The starting design is a 125-residue nanobody that sits against the KH-like domain of the GTPase Der from Haemophilus influenzae. All structures and changes in binding described here come from computation, not from experiment.

Target sequence: QKMTTSLLTRILQMATDEHQPPMIGGRRIKLKYAHPGGYNPPIIVVHGNQMDKLPDSYKRYLSNYYRKSLKIIGSPIRLLFQEGS

Starting design: QVQLVESGGGLVQAGGSLRLSCAASGFTSSIELMAWFRRAPGKEREFVAAIIFISNITYYADSVKGRFTISRDHAKNTVSLQMNSLRPEDTAVYYCAAVRGEVKNINSPSSYDYWGQGTRVTVSA

Backbone model:
């Protein structure tokens, strides 16, 4: 399945709607958009605020969500987080 | 085993240029992300630039955008940092860093598994 910024961002929105990122210091961590970082292996780059505070458990949730949504079976995906936009 | 070796640091006048190199060796699988960080005296390491190795997608700290260019050598696990229009505030020890295949924050030093020894850059007024 071809990864595009619009598809990856839509999946990100679906994932955050289903399970919101945590609040840290009274502010909810914001995940803004995602884009492809490469294709072999699949790399997804997620942009947002407070990326240094995003729990590992939430990062794993997103990784699993993308794997399921993109129907990637038997191979790893790579999820990179970039602060800001 | 795994080694990152920086080179190219030195003394340069403001407005000048330097090119840093980082050679990676001892990796059993491909490197996915390489980055440059810097540490000025009395400060914490700060992000400078990163490159996703297989796609050449690059990221820069706001303070260096338009002046610094990160690039990689197609034949090797080597990255370079071309530093132009240098300013005294660019004075720091520059460190090369690398990560392999996991969920990582591009901008965070804690996300990088491998580090070089650093190369000193001094920019005089």
């Amino acid at each position: 399945q071809k990864m595009t910024t619009s598809l990856l961002t839509r999946i990100l929105q679906m994932a955050t709607d289903e399970h919101q990122p945590p609040m840290i210091g009274g502010r909810r961590i914001k995940l803004k958009y995602a884009h492809p970082g490469g294709y072999n292996p699949p790399i997804i780059v997620v942009h947002g605020n407070q990326m240094d505070k995003l729990p590992d458990s939430y990062k794993r949730y997103l990784s699993n969500y993308y794997r399921k949504s993109l129907k990637i079976i038997g191979s790893p995906i790579r999820l990179l987080f970039q602060e800001g936009s | 085993q795994v080694q990152l070796v920086e080179s190219g640091g030195g003394l340069v006048q403001a407005g000048g240029s330097l090119r840093l190199s980082c050679a990676a060796s001892g990796f059993t699988s491909s490197i996915e992300l390489m980055a440059w960080f810097r540490r000025a005296p009395g400060k914490e390491r700060e992000f400078v630039a990163a490159i996703i190795f297989i796609s050449n997608i690059t990221y820069y700290a706001d303070s260096v955008k338009g002046r610094f260019t990160i690039s990689r050598d197609h034949a090797k696990n080597t990255v370079s940092l071309q530093m132009n229009s240098l300013r005294p505030e660019d004075t720091a020890v520059y460190y090369c860093a690398a990560v392999r295949g996991e969920v990582k924050n591009i901008n965070s030093p804690s996300s990088y598994d491998y580090w070089g020894q650093g190369t000193r850059v001094t920019v005089s007024a």

Numbering runs sequentially along each chain, without an antibody scheme. The binder's CDR3 lies along a target strand, where K104 and I106 make backbone hydrogen bonds with the stretch from L79 to F81. CDR2 covers target H35, G37, G38 and I43, while CDR1 meets target R78.

Binder E32 rests against target R78 and forms a salt bridge with it. Is there any binding penalty from E to D at position 32? None is predicted; it is a bonus, and this variant becomes the working design. D32 keeps both interactions, while binder I106 loses touch with target Q82. The shorter side chain may hold the same charge pair with less flexibility to give up.

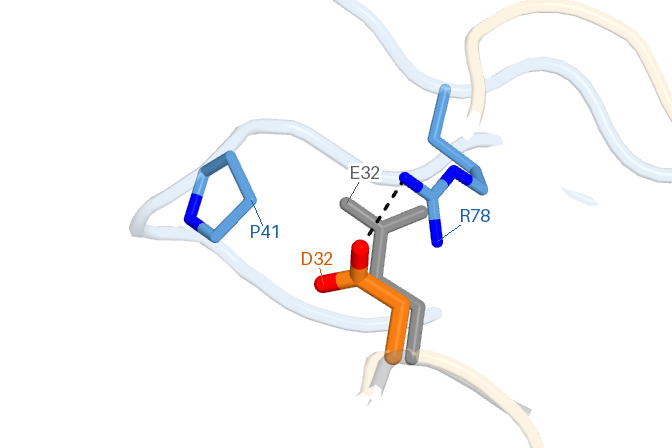
E to D at position 32 near target P41 and R78, with the old side chain gray, the new one orange and target residues blue. Here and below, any dashes link polar atoms that lie close in one sampled model; the description keeps to bonds found in a majority of the models.

Binder I106 lies against target L80 and F81 and bonds to the F81 backbone. Is I to Y at position 106 tolerated without loss of affinity? No, a large loss is predicted. No reliable bound arrangement emerges, so one can only infer that the ring is too bulky beside the strand.

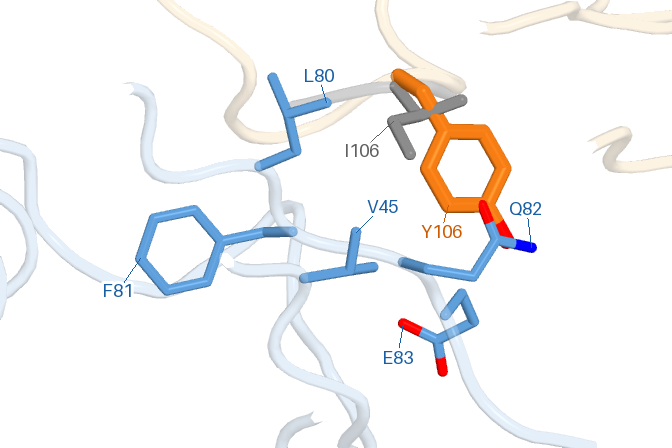
I to Y at position 106, laid onto the earlier design's pose, with target V45 and L80 to E83.

How is binding affected by I to F at position 106, replacing that same isoleucine against target L80 and F81? Very negatively, the prediction says, and the binder again has no dependable placement. Phenylalanine lacks tyrosine's hydroxyl, which points to the ring itself as the likely trouble.

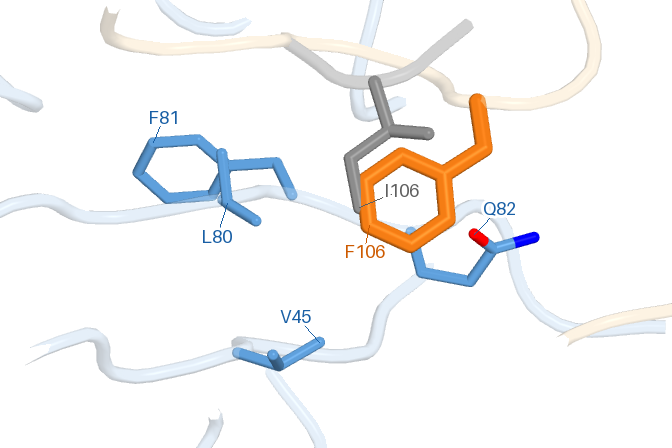
I to F at position 106, with target V45, L80, F81 and Q82.

Binder L33 only grazes target L80. Following L to S at position 33, how does the variant compare with the working design? It is predicted to bind far worse, and its position on the target is uncertain. So light a contact hardly explains this; leucine may instead support the binder's own loops.

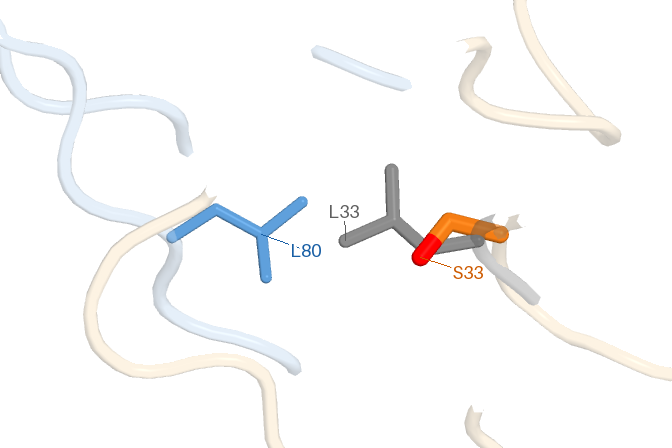
L to S at position 33, laid onto the earlier design's pose, with target L80.

Binder G101, in CDR3, brushes target R78. Does G to L at position 101 leave binding increased, decreased or unchanged? Computed binding is sharply decreased, with no trustworthy complex to inspect. The loop may need glycine's backbone freedom, or lack room for a side chain.

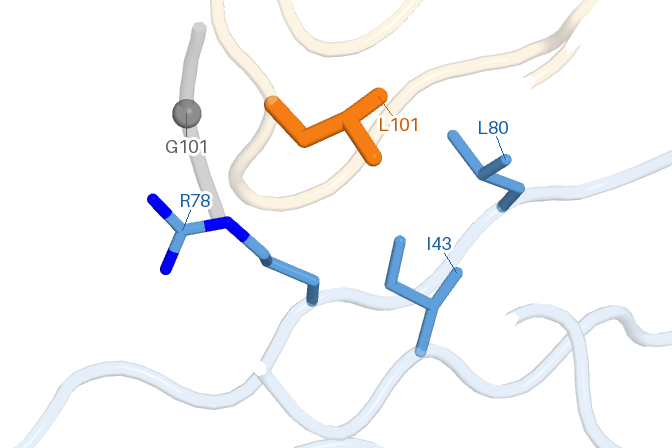
G to L at position 101, with target I43, R78 and L80.

Binder N105 hydrogen-bonds to the backbone of target M51. Is the variant with N to F at position 105 expected to keep, gain or lose binding? It is likely to lose a great deal, and its bound geometry is unresolved. Phenylalanine's side chain cannot make that hydrogen bond, which may be part of the cost.

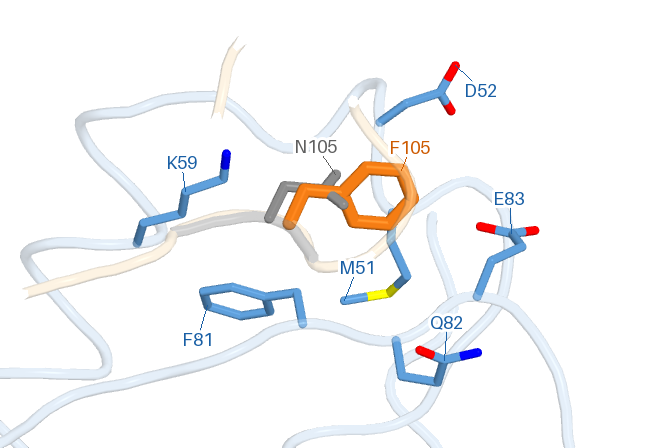
N to F at position 105, with target M51, D52, K59 and F81 to E83.

Binder E102 shares a backbone hydrogen bond with target L79. Does E to G at position 102 carry a binding penalty? No, predicted binding improves, and the substitution is carried forward. The backbone bond remains, and binder V103 now also leans on target L79. Glycine may let the loop settle closer to the strand.

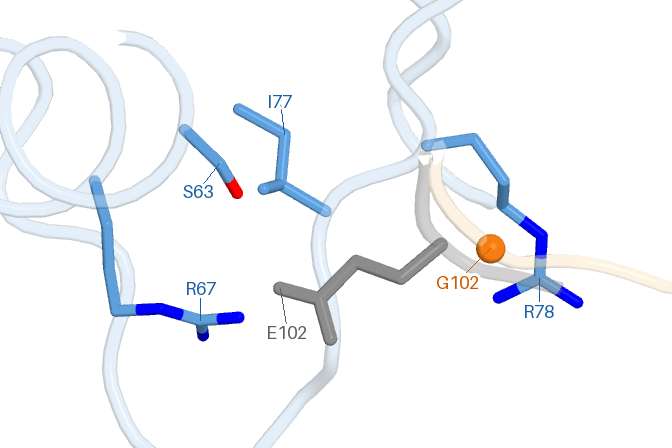
E to G at position 102, with target S63, R67, I77 and R78.

Binder F53, in CDR2, makes no consistent contact with the target. Is F to P at position 53 tolerated without loss of affinity? Yes, and modelled affinity even improves, so proline joins the working design. It makes no lasting contact either, but binder L33 now packs against target L80. Proline may help indirectly by restricting the loop's shape.

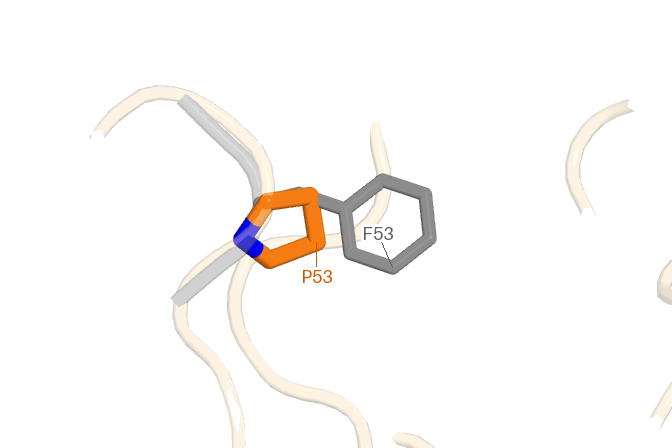
F to P at position 53, with no target residue close enough to be drawn.

Binder V103 sits against target K59, L79 and F81, where a helix meets the strand. How does V to N at position 103 affect binding? Positively, by prediction, and the substitution is kept. N103 still touches K59 and L79 but leaves F81, and binder G102 loses its backbone bond to L79. These contacts do not explain the gain, though a small polar group may suit the neighboring lysine.

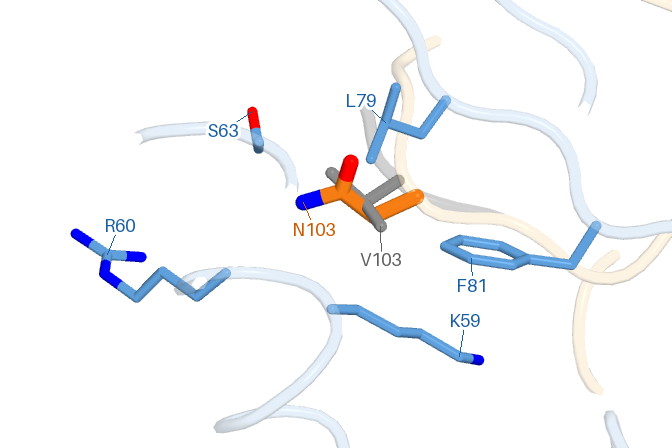
V to N at position 103, with target K59, R60, S63, L79 and F81.

Binder I106 now contacts target L80, F81 and Q82, with its backbone bond intact. After I to W at position 106, how does binding compare with the working design? It is computed to be far worse, with no credible docked arrangement. This fits the idea that the site cannot accommodate an aromatic ring.

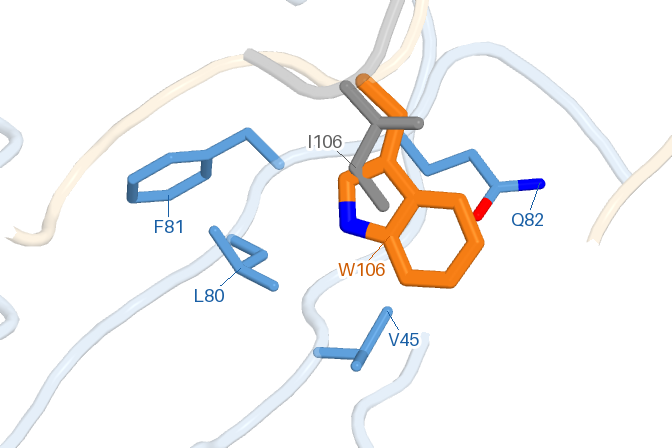
I to W at position 106, with target V45, L80, F81 and Q82.

Binder S55 hydrogen-bonds to the backbone of target G37. Would you class binding after S to N at position 55 as increased, decreased or unchanged? Decreased, according to the prediction. N55 keeps the bond, but binder I54 loses its packing against target G38 and I43. The longer side chain probably nudges this part of CDR2 away.

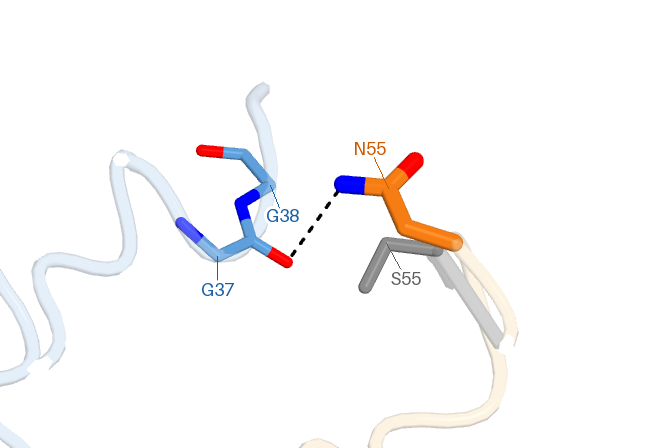
S to N at position 55, with target G37 and G38.

Binder N103 touches target K59 and L79. Should we expect N to W at position 103 to keep, gain or lose binding? A loss is expected. Tryptophan retains those contacts and adds target R60 and S63, so touching more is not enough. A large ring may be a poor match for this charged, polar helix face.

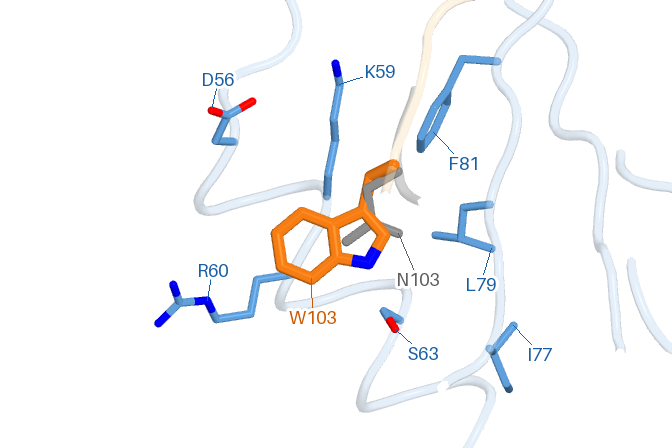
N to W at position 103, with target residues including K59, R60, S63 and L79.

Binder N105 currently hydrogen-bonds to target K59 and the M51 backbone. Any binding penalty from N to E at position 105? Yes, a penalty is predicted. Glutamate packs against target M51 and D52 and forms a salt bridge with K59, but the M51 bond disappears, as does the bond from binder N107 to target Q82. The new charge pair apparently cannot replace an amide that donates hydrogen bonds.

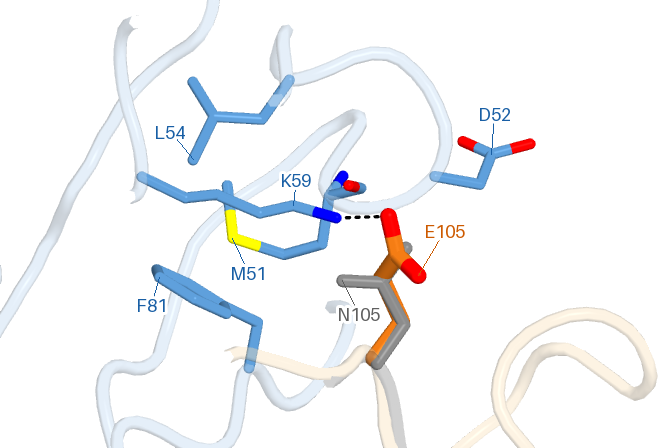
N to E at position 105, with target M51, D52, L54, K59 and F81.

Binder D32 holds target R78 through packing and a salt bridge. Can D to W at position 32 be made without losing affinity? No, computed affinity falls. Tryptophan spreads over target I43, R78 and L80, but the salt bridge goes, and binder I106 stops packing against target F81. A compact acid seems the better partner for this arginine.

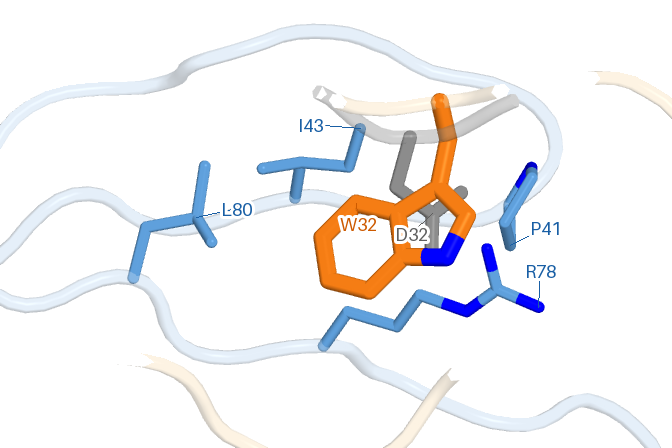
D to W at position 32, with target P41, I43, R78 and L80.

Binder K104 pairs its backbone with target L79 and F81. What does K to Y at position 104 do to binding? The predicted effect is strongly negative. The same backbone bonds persist, so the contacts leave the drop unexplained. Lysine's charge or flexibility may matter to the loop itself.

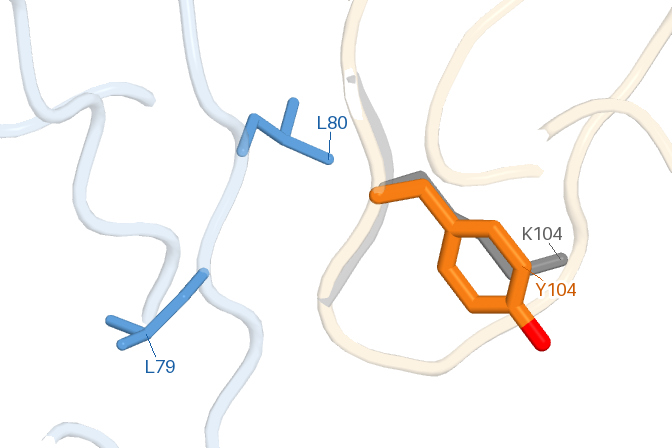
K to Y at position 104, with target L79 and L80.

Binder S30, in CDR1, just reaches P41 in a target loop. Following S to I at position 30, how does the variant compare with the working design? It is predicted to bind comparably, and serine stays. Isoleucine only skims target N40 and P41, probably too lightly to matter.

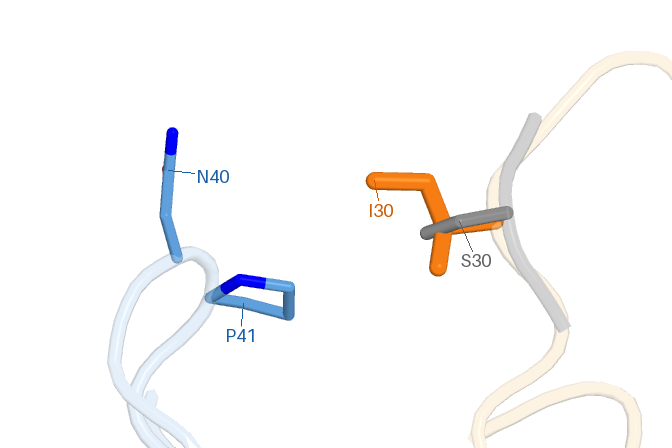
S to I at position 30, with target N40 and P41.

In the present working design, binder N105 bonds to target M51 and K59. Does N to F at position 105 increase, decrease or preserve binding in this setting? Modelled binding decreases. This time the ring can be placed, against target M51, D52 and F81 to E83. Asparagine's hydrogen bonds are gone, along with that from binder N107 to target Q82, suggesting that packing cannot stand in for this polar network.

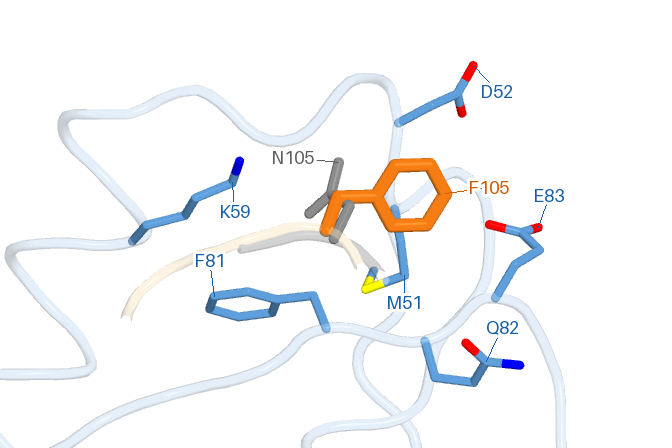
N to F at position 105, with target M51, D52, K59 and F81 to E83.

Binder I106 still lies along target L80 to Q82, bonded to the F81 backbone. Is I to Y at position 106 likely to keep, gain or lose binding in the current working design? A heavy loss is expected, again without a reliable placement. The substitutions adopted elsewhere do not appear to have made room for a ring.

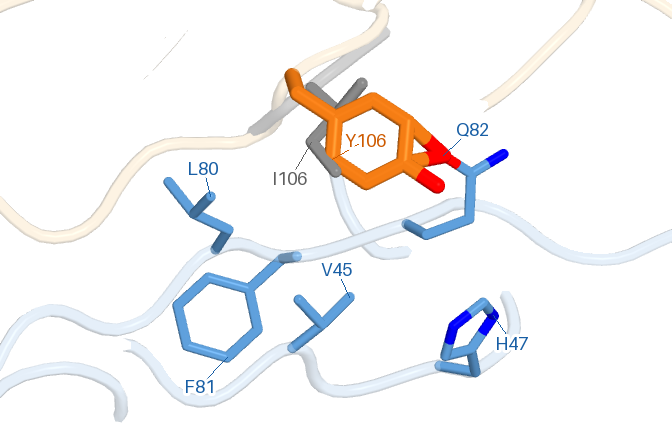
I to Y at position 106, with target V45, H47 and L80 to Q82.

The best design of the series combines E to D at position 32, F to P at position 53, E to G at position 102 and V to N at position 103. It is predicted to bind far better than the start, and its interface is modelled with confidence.

Final design: QVQLVESGGGLVQAGGSLRLSCAASGFTSSIDLMAWFRRAPGKEREFVAAIIPISNITYYADSVKGRFTISRDHAKNTVSLQMNSLRPEDTAVYYCAAVRGGNKNINSPSSYDYWGQGTRVTVSA

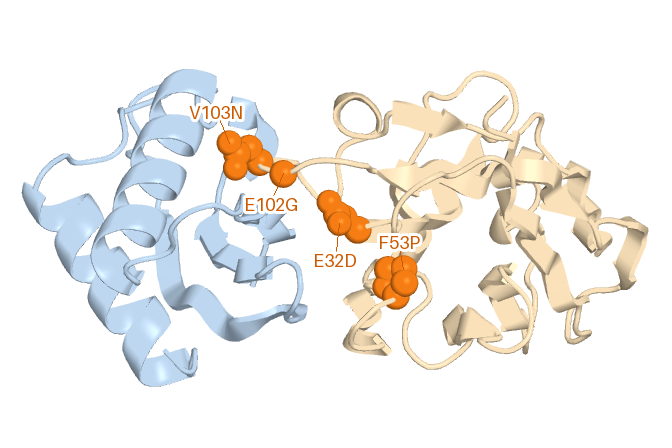
The whole final complex, with the target pale blue, the binder pale orange and side chains that differ from the start as orange spheres.

Against this target, the predictions favor a CDR3 that pairs with the strand at L79 and F81, using binder K104 and I106. Around them they prefer glycine at positions 101 and 102 and asparagine at 103 and 105, with N105 hydrogen-bonding to target M51 and K59. Binder N107 extends the polar contacts to target Q82 and E83, though no variant tests it.

In CDR1 they favor a short acid at position 32 facing target R78 and leucine at 33, while position 30 accepts serine or isoleucine. In CDR2 they favor proline at 53 and a small hydrogen-bonding residue at 55, which leaves binder I54 against the target. Above all, they disfavor aromatic rings at binder positions 32 and 103 to 106, and extra contact gained at the expense of an existing hydrogen bond or salt bridge.